Client: What is the target, and where is the site?

Consultant: It is a pyrin domain-containing protein from the Tetraodontiformes, the pufferfish order, and the sequence may cover just one domain. The site spans several helices and the ends of the chain.

Client: We start from a nanobody, with both chains numbered sequentially.

Target: MTEQISKLLKDFLDELDDTMLREFKWYLGQHKERGSRPIQRSQLENTSRTETVDKLVQAYGAEGAVVTTVDVLYRMRLNDLATQLQNLRSTSA

Starting nanobody: QVQLQESGGGSVQAGGSLRLSCVASGSIDKIISEDWYRQAPGKQRELVAGINLFGRTRYGDFVKGRFTISRDNAKNTVYLQMDSLKPEDTAVYYCAATKFLRILLARTYWGHGTQVTVSS

Predicted structure:
């Protein structure tokens, strides 16, 4: 489960070029949960896509990493990617 | 690229139970959901149950708690436990798996189906 989610998140980060990955990390280091920032920007400096996913999962848990990634992608205005990832969390009623 | 094989179909009397299995093989590493559908003659194919990669399940309205979907990741197998079967459950049951080919492109693969027949 966690490994499958990590691979999924890695695939989404692979859609980002290096400039976009830098922007992703900037928003990620800014992201707050319950008034705190679980990941500081210094922790993301020079991280690979894989290392960035590891930080996400470590800080937020597997499902929390997905939720956080969706939020950051929306902030970047990458709405197609964000919506696709968000839809994987739900099943239609 | 993904092969799905259903088993467990057959004939039972109303009120009986069956357990369907679907084994996935091939390039299965990016499957994001697995579903059971059914199709009776002259009717449209309809969702019976689904399970996503988070383990969240969904059911068609007609199921009303009678069926349970589950997954064994170690065996790459999805199950459909069907209890309290009714004659209207008679159909061919299809396993389906949806996989990303790439992030904005998904494809659904289908099994060949297994017949379920419920006699009154």
């Amino acid at each position: 489960m966690t490994e499958q989610i990590s691979k999924l998140l890695k695939d989404f980060l692979d859609e980002l070029d290096d400039t976009m990955l830098r922007e992703f990390k900037w928003y990620l280091g800014q992201h707050k949960e319950r008034g705190s920032r679980p990941i500081q920007r210094s922790q993301l400096e020079n991280t690979s896509r894989t290392e960035t996913v590891d930080k996400l999962v470590q800080a937020y848990g597997a499902e929390g990493a997905v939720v956080t990634t969706v939020d950051v992608l929306y902030r970047m205005r990458l709405n197609d990617l964000a919506t696709q990832l968000q839809n994987l969390r739900s099943t239609s009623a | 690229q993904v092969q799905l094989q259903e088993s467990g179909g057959g004939s039972v009397q109303a009120g009986g139970s069956l357990r369907l299995s679907c084994v996935a093989s091939g390039s299965i590493d990016k499957i994001i959901s697995e579903d059971w559908y059914r199709q009776a003659p002259g009717k449209q194919r309809e969702l019976v149950a689904g399970i996503n990669l988070f383990g969240r399940t969904r059911y068609g309205d007609f199921v009303k708690g009678r069926f349970t979907i589950s997954r064994d990741n170690a065996k790459n197998t999805v199950y459909l436990q069907m209890d309290s079967l009714k004659p209207e459950d008679t159909a061919v049951y299809y396993c389906a798996a949806t996989k990303f080919l790439r992030i904005l492109l998904a494809r659904t693969y289908w099994g060949h189906g297994t017949q379920v027949t419920v006699s009154s």

How should I read the outcomes?

Consultant: All structures and binding outcomes here are computed predictions, not measurements. Each round compares a nanobody mutation with the template, the best design so far. The starting design has no reliable modelled position on the target.

Client: What does Leu53Glu, in the CDR2 loop, do?

Consultant: Predicted binding is reduced. A hydrophobic side chain becomes a charged one that is costly to bury, but neither version docks convincingly, so no contact explains the result. Leu53 stays.

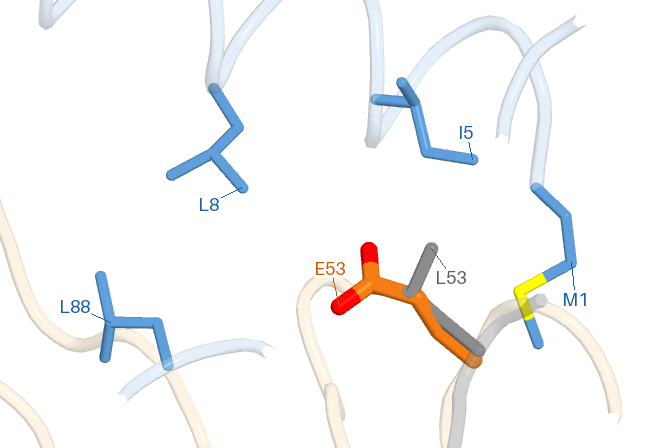
Leu53Glu near target Ile5, Leu8 and Leu88, with the old binder laid onto the new pose; close-ups show the old side chain gray, the new orange and target residues blue. In every panel, a dashed line is a polar contact in that particular model; a bond that most other predictions lack is treated as absent in the text.

Client: And Arg56Pro, in the same loop?

Consultant: It is predicted to be harmful, so Arg56 remains. Proline removes a positive charge and constrains the backbone. With the pose still uncertain, either could be responsible.

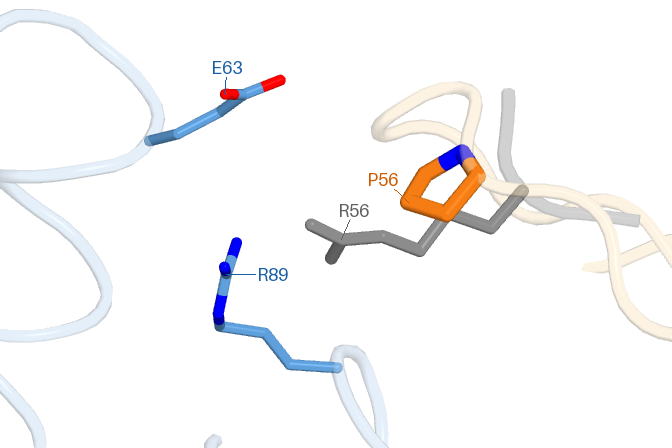
Arg56Pro with target Glu63 and Arg89.

Client: What about Phe54Trp, also in CDR2?

Consultant: That variant is expected to be a weaker binder and is dropped. Tryptophan is still aromatic but needs more room, although there is no trustworthy complex in which to check for crowding.

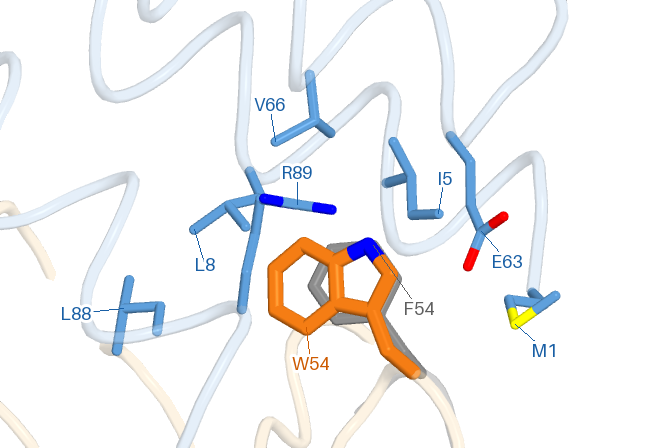
Phe54Trp with target Ile5, Val66 and Leu88.

Client: How does Phe100Val fare, over in CDR3?

Consultant: Predicted binding is essentially unchanged, and the template keeps Phe100. Trading the ring for a small branched group leaves the nanobody's placement unresolved.

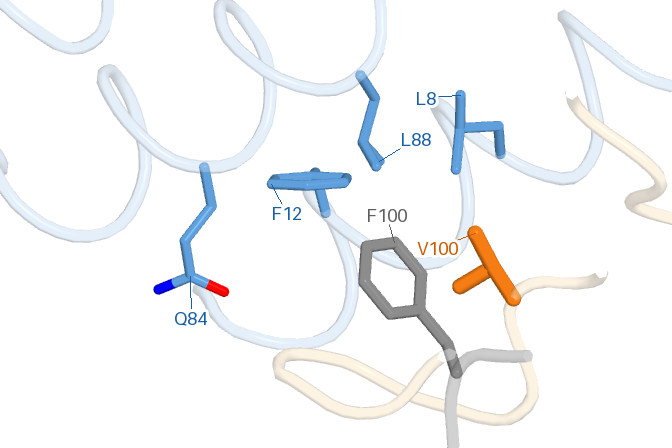
Phe100Val with target Leu8, Phe12 and Leu88.

Client: Back in CDR2, what comes of Leu53Tyr?

Consultant: A predicted loss, so it is set aside. Tyrosine brings a broad ring and a hydroxyl. Like glutamate it is more polar than leucine, but no dependable contacts link that to the outcome.

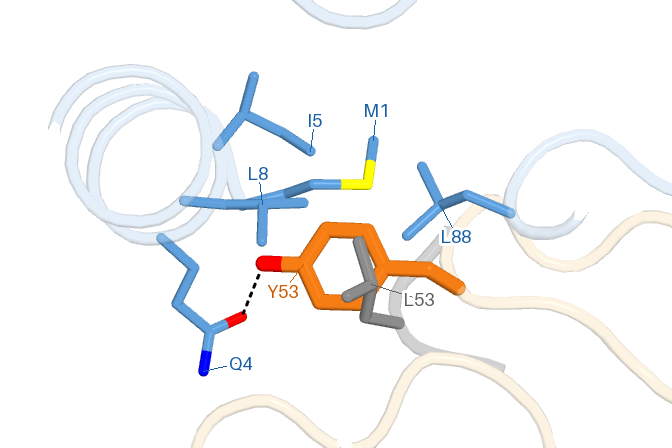
Leu53Tyr with target Gln4, Ile5 and Leu8.

Client: And Gly55Phe?

Consultant: It is predicted to be harmless, but offers no advantage and is not kept. This CDR2 position takes a whole new ring with little effect, and the docking remains unclear.

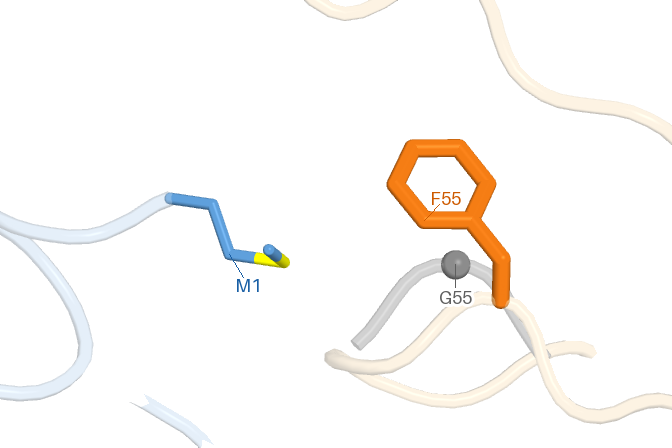
Gly55Phe with target Met1.

Client: What happens with Phe54Tyr?

Consultant: Predicted binding drops, and Phe54 stays. The only addition is a hydroxyl. Since tryptophan also enlarges the side chain and adds a polar group, either bulk or polarity may be unwelcome, though no settled pose supports this.

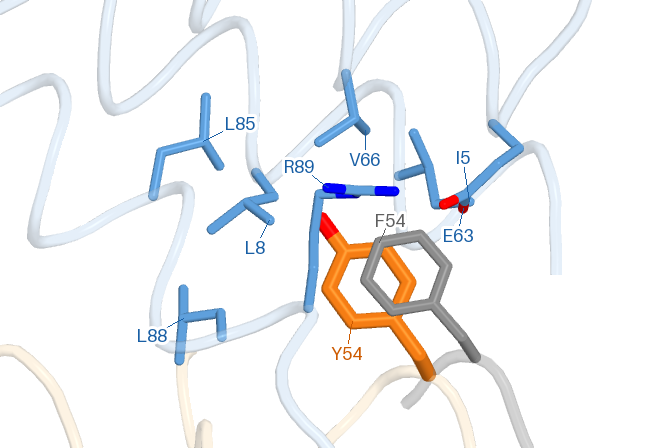
Phe54Tyr with target Ile5, Glu63 and Val66.

Client: How about Arg56Lys?

Consultant: Predicted binding is about the same, so the template stands. Lysine preserves the positive charge and flexible backbone that proline removes. That may be why it is tolerated, but neither structure is reliable enough to tell.

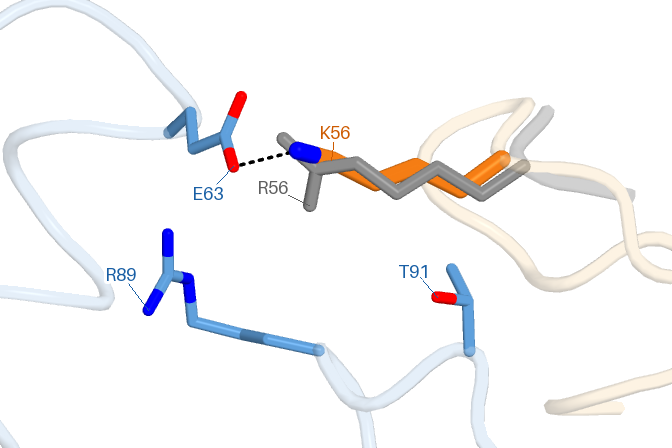
Arg56Lys with target Glu63, Arg89 and Thr91.

Client: What does Asn52Gln do in CDR2?

Consultant: It is predicted to be harmful and goes no further. The same amide now sits one carbon farther out. Hydrogen bonds are sensitive to such spacing, but the uncertain docking leaves the cause open.

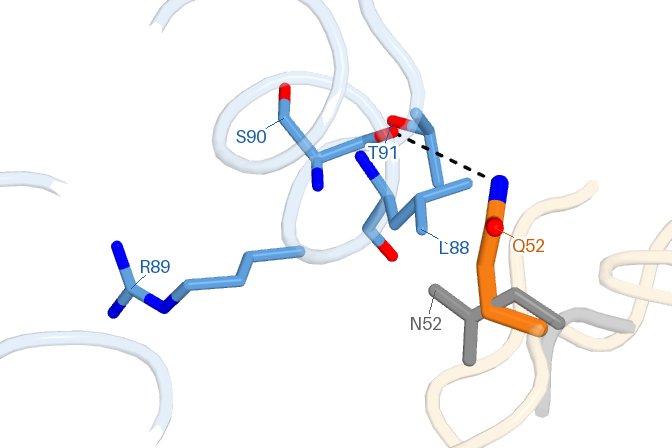
Asn52Gln with target Leu88, Arg89 and Ser90.

Client: And Leu53Met?

Consultant: This is expected to be a weaker binder, so Leu53 is retained. Methionine is hydrophobic too, so polarity alone cannot account for the results here. Leucine's compact, branched shape may matter, though no credible pose confirms it.

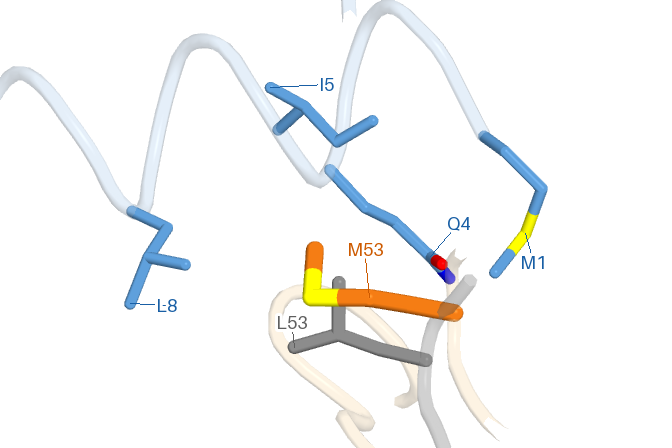
Leu53Met with target Met1, Ile5 and Leu8.

Client: What of Arg58Asn, farther along CDR2?

Consultant: Predicted binding is reduced, and Arg58 stays. Asparagine gives up both reach and charge, and without a well-defined complex I cannot separate the two.

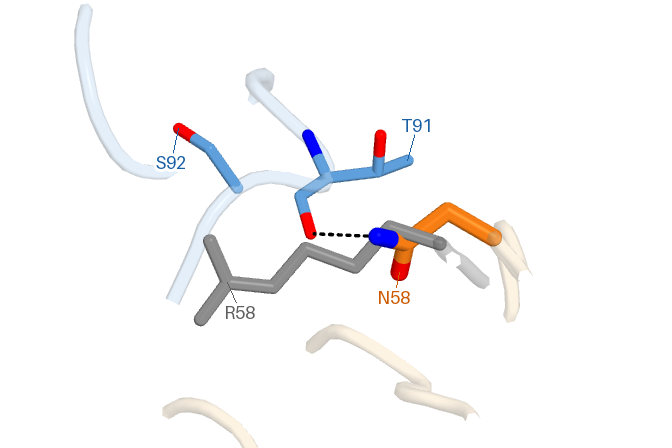
Arg58Asn with target Thr91 and Ser92.

Client: How does Leu104Val do in CDR3?

Consultant: It gives a predicted loss and is discarded. Valine is shorter and offers less hydrophobic surface, but neither design has contacts firm enough to interpret.

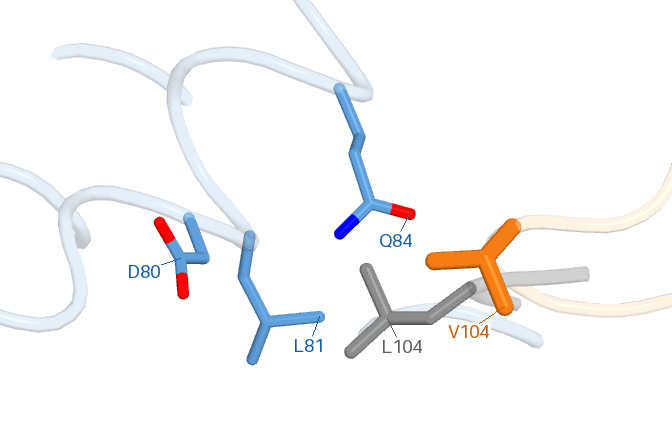
Leu104Val with target Asp80, Leu81 and Gln84.

Client: What about Phe54Leu?

Consultant: Predicted binding holds roughly level, and the template keeps Phe54. The pose is still doubtful, but compared with tyrosine and tryptophan, this suggests that a moderately sized nonpolar side chain matters more than an aromatic ring.

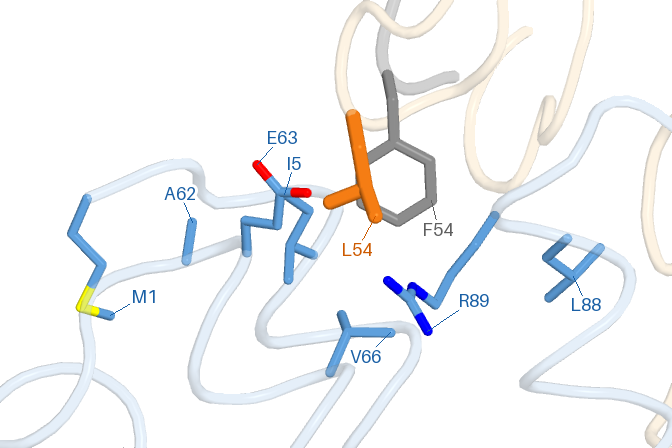
Phe54Leu with target Ile5, Val66 and Leu88.

Client: And Leu104Phe?

Consultant: Predicted binding is greatly improved, and this becomes the template. With leucine the nanobody has no clear placement. Now it docks convincingly, with Phe104 lying against target Asp80, Leu81 and Gln84. A flat ring can cover both the leucine and the carbon stems of its polar neighbours. Valine fares worst, leucine better and phenylalanine best, so I infer that this patch rewards a broad hydrophobic surface.

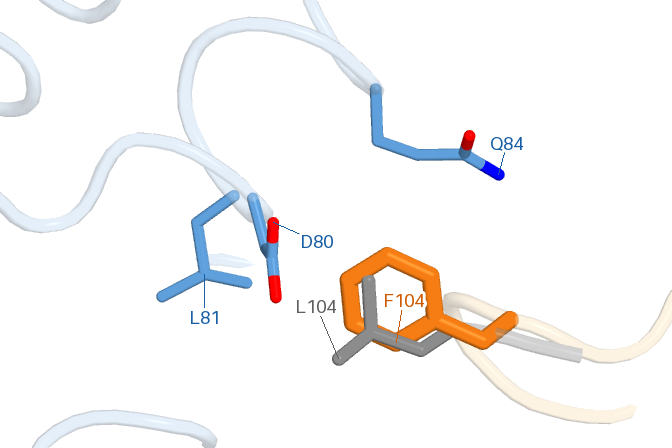
Leu104Phe with target Asp80, Leu81 and Gln84.

Client: On that template, what does Phe100Leu do?

Consultant: It is predicted to be helpful and is carried forward. Phe100 rests against target Leu8, Gln84 and Leu88, whereas Leu100 only grazes them, so local packing does not explain the result.

New hydrogen bonds appear elsewhere: a backbone bond from nanobody Lys30, in CDR1, to target Gln4, and one from nanobody Asn52 to the backbone of target Arg89. Perhaps the smaller side chain lets the other loops settle closer. Valine is neutral here, but in a design that lacks Phe104 and a settled pose.

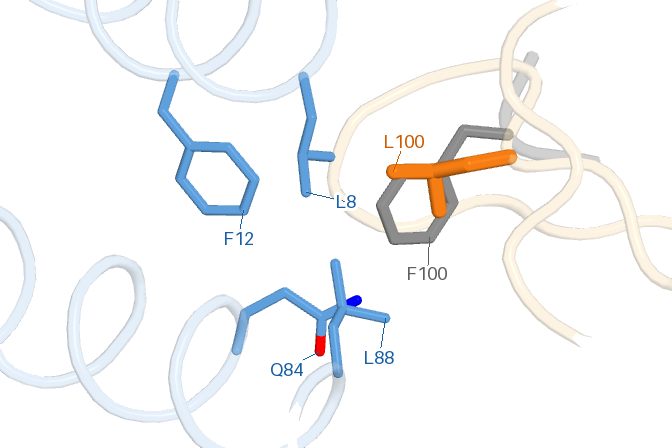
Phe100Leu with target Leu8, Gln84 and Leu88.

Client: What comes of Ile103Pro, also in CDR3?

Consultant: It is expected to be a much stronger binder and becomes the template. Ile103 packs against target Asp11, Phe12 and Glu15, with a backbone hydrogen bond to target Gln84. Pro103 keeps all of these and also reaches target Leu81. In CDR1, nanobody Lys30 now leans on target Lys7 and Leu8, and nanobody Ile32 on that same leucine.

Proline's ring is nonpolar and restricts the backbone, while its carbonyl can still accept a hydrogen bond. It plausibly holds CDR3 in a shape that seats the whole nanobody more snugly.

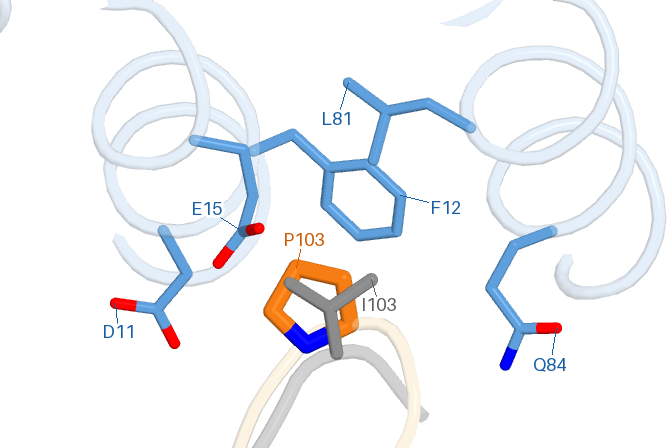
Ile103Pro with target Asp11, Phe12, Glu15, Leu81 and Gln84.

Client: And Leu100Glu?

Consultant: That is a large predicted loss, and Leu100 stays. In the current template, Leu100 nestles among target Leu8, Phe12 and Leu88. With glutamate, the nanobody no longer has a dependable pose. The likely reason is that a carboxylate would have to shed its water in a hydrophobic patch with nothing to compensate.

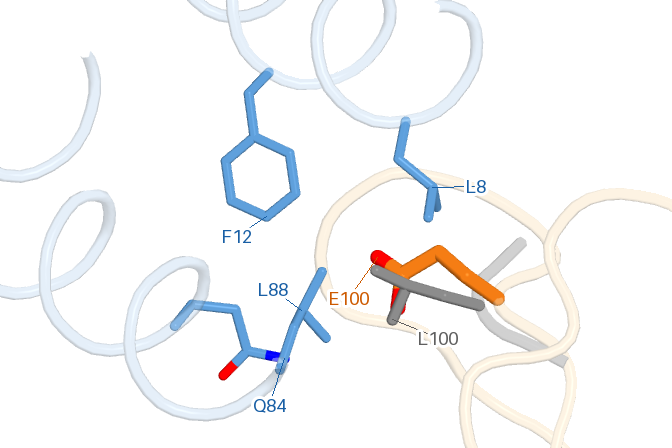
Leu100Glu, with the variant laid onto the earlier design's pose, beside target Leu8, Phe12 and Leu88.

Client: What about Leu100Asn?

Consultant: Predicted binding is reduced, so the template is kept. Leucine's close packing gives way to faint contact with target Leu8, Asp11, Phe12, Gln84 and Leu88. Nanobody Lys30 also loses its packing on target Lys7 and Leu8, and nanobody Pro103 its backbone hydrogen bond to target Gln84. Asparagine is near leucine in size, so polarity is the probable problem, with a neutral amide costing less than glutamate's charge.

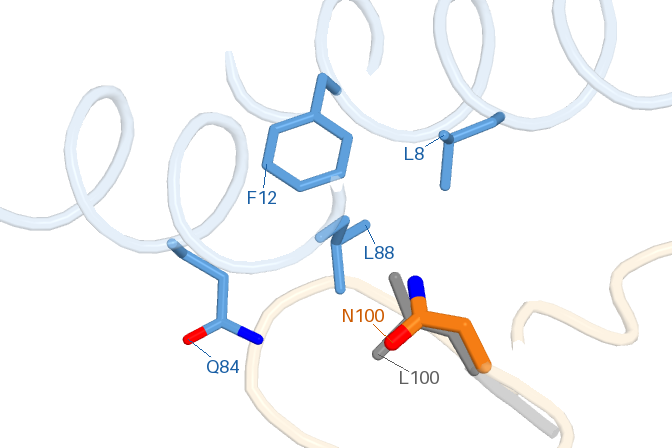
Leu100Asn with target Leu8, Phe12, Gln84 and Leu88.

Client: Which design is best overall?

Consultant: The one combining Leu104Phe, Phe100Leu and Ile103Pro, all in CDR3. It is expected to be a far stronger binder than the start, and its interface is modelled with confidence.

Final nanobody: QVQLQESGGGSVQAGGSLRLSCVASGSIDKIISEDWYRQAPGKQRELVAGINLFGRTRYGDFVKGRFTISRDNAKNTVYLQMDSLKPEDTAVYYCAATKLLRPFLARTYWGHGTQVTVSS

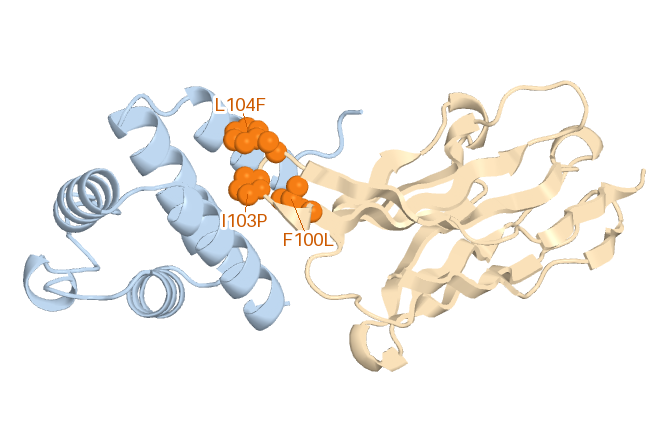
The whole final complex, with the target pale blue, the binder pale orange and the side chains that differ from the start as orange spheres.

Client: So what does this target want from a binder?

Consultant: The predictions favor a nonpolar, well-shaped CDR3: leucine at 100 against target Leu8, Phe12 and Leu88; proline at 103 against target Phe12 and Leu81, with its backbone bonded to target Gln84; and phenylalanine at 104 over target Asp80, Leu81 and Gln84.

They also favor leaving CDR2 as it is. In the final model, nanobody Leu53 and Phe54 both cover target Ile5, and Phe54 extends to target Glu63, Val66, Leu88 and Arg89. Nanobody Asn52 hydrogen-bonds to the backbone of target Leu88, Arg89 and Ser90, which may explain the preference for a short amide. Nanobody Arg56 forms a salt bridge with target Glu63, despite lying near the like-charged target Arg89, while nanobody Arg58 rests on target Thr91 and Ala93.

In CDR1, Lys30 forms a salt bridge with target Asp11, and Ile32 packs on target Leu8 and Leu88, though neither position is varied.

Client: And what should I avoid?

Consultant: The predictions most clearly disfavor charge or polarity at nanobody position 100. With less certainty, because those comparisons lack a settled pose, they argue against shrinking 104, lengthening 52, replacing leucine at 53, enlarging 54, and putting proline at 56 or asparagine at 58.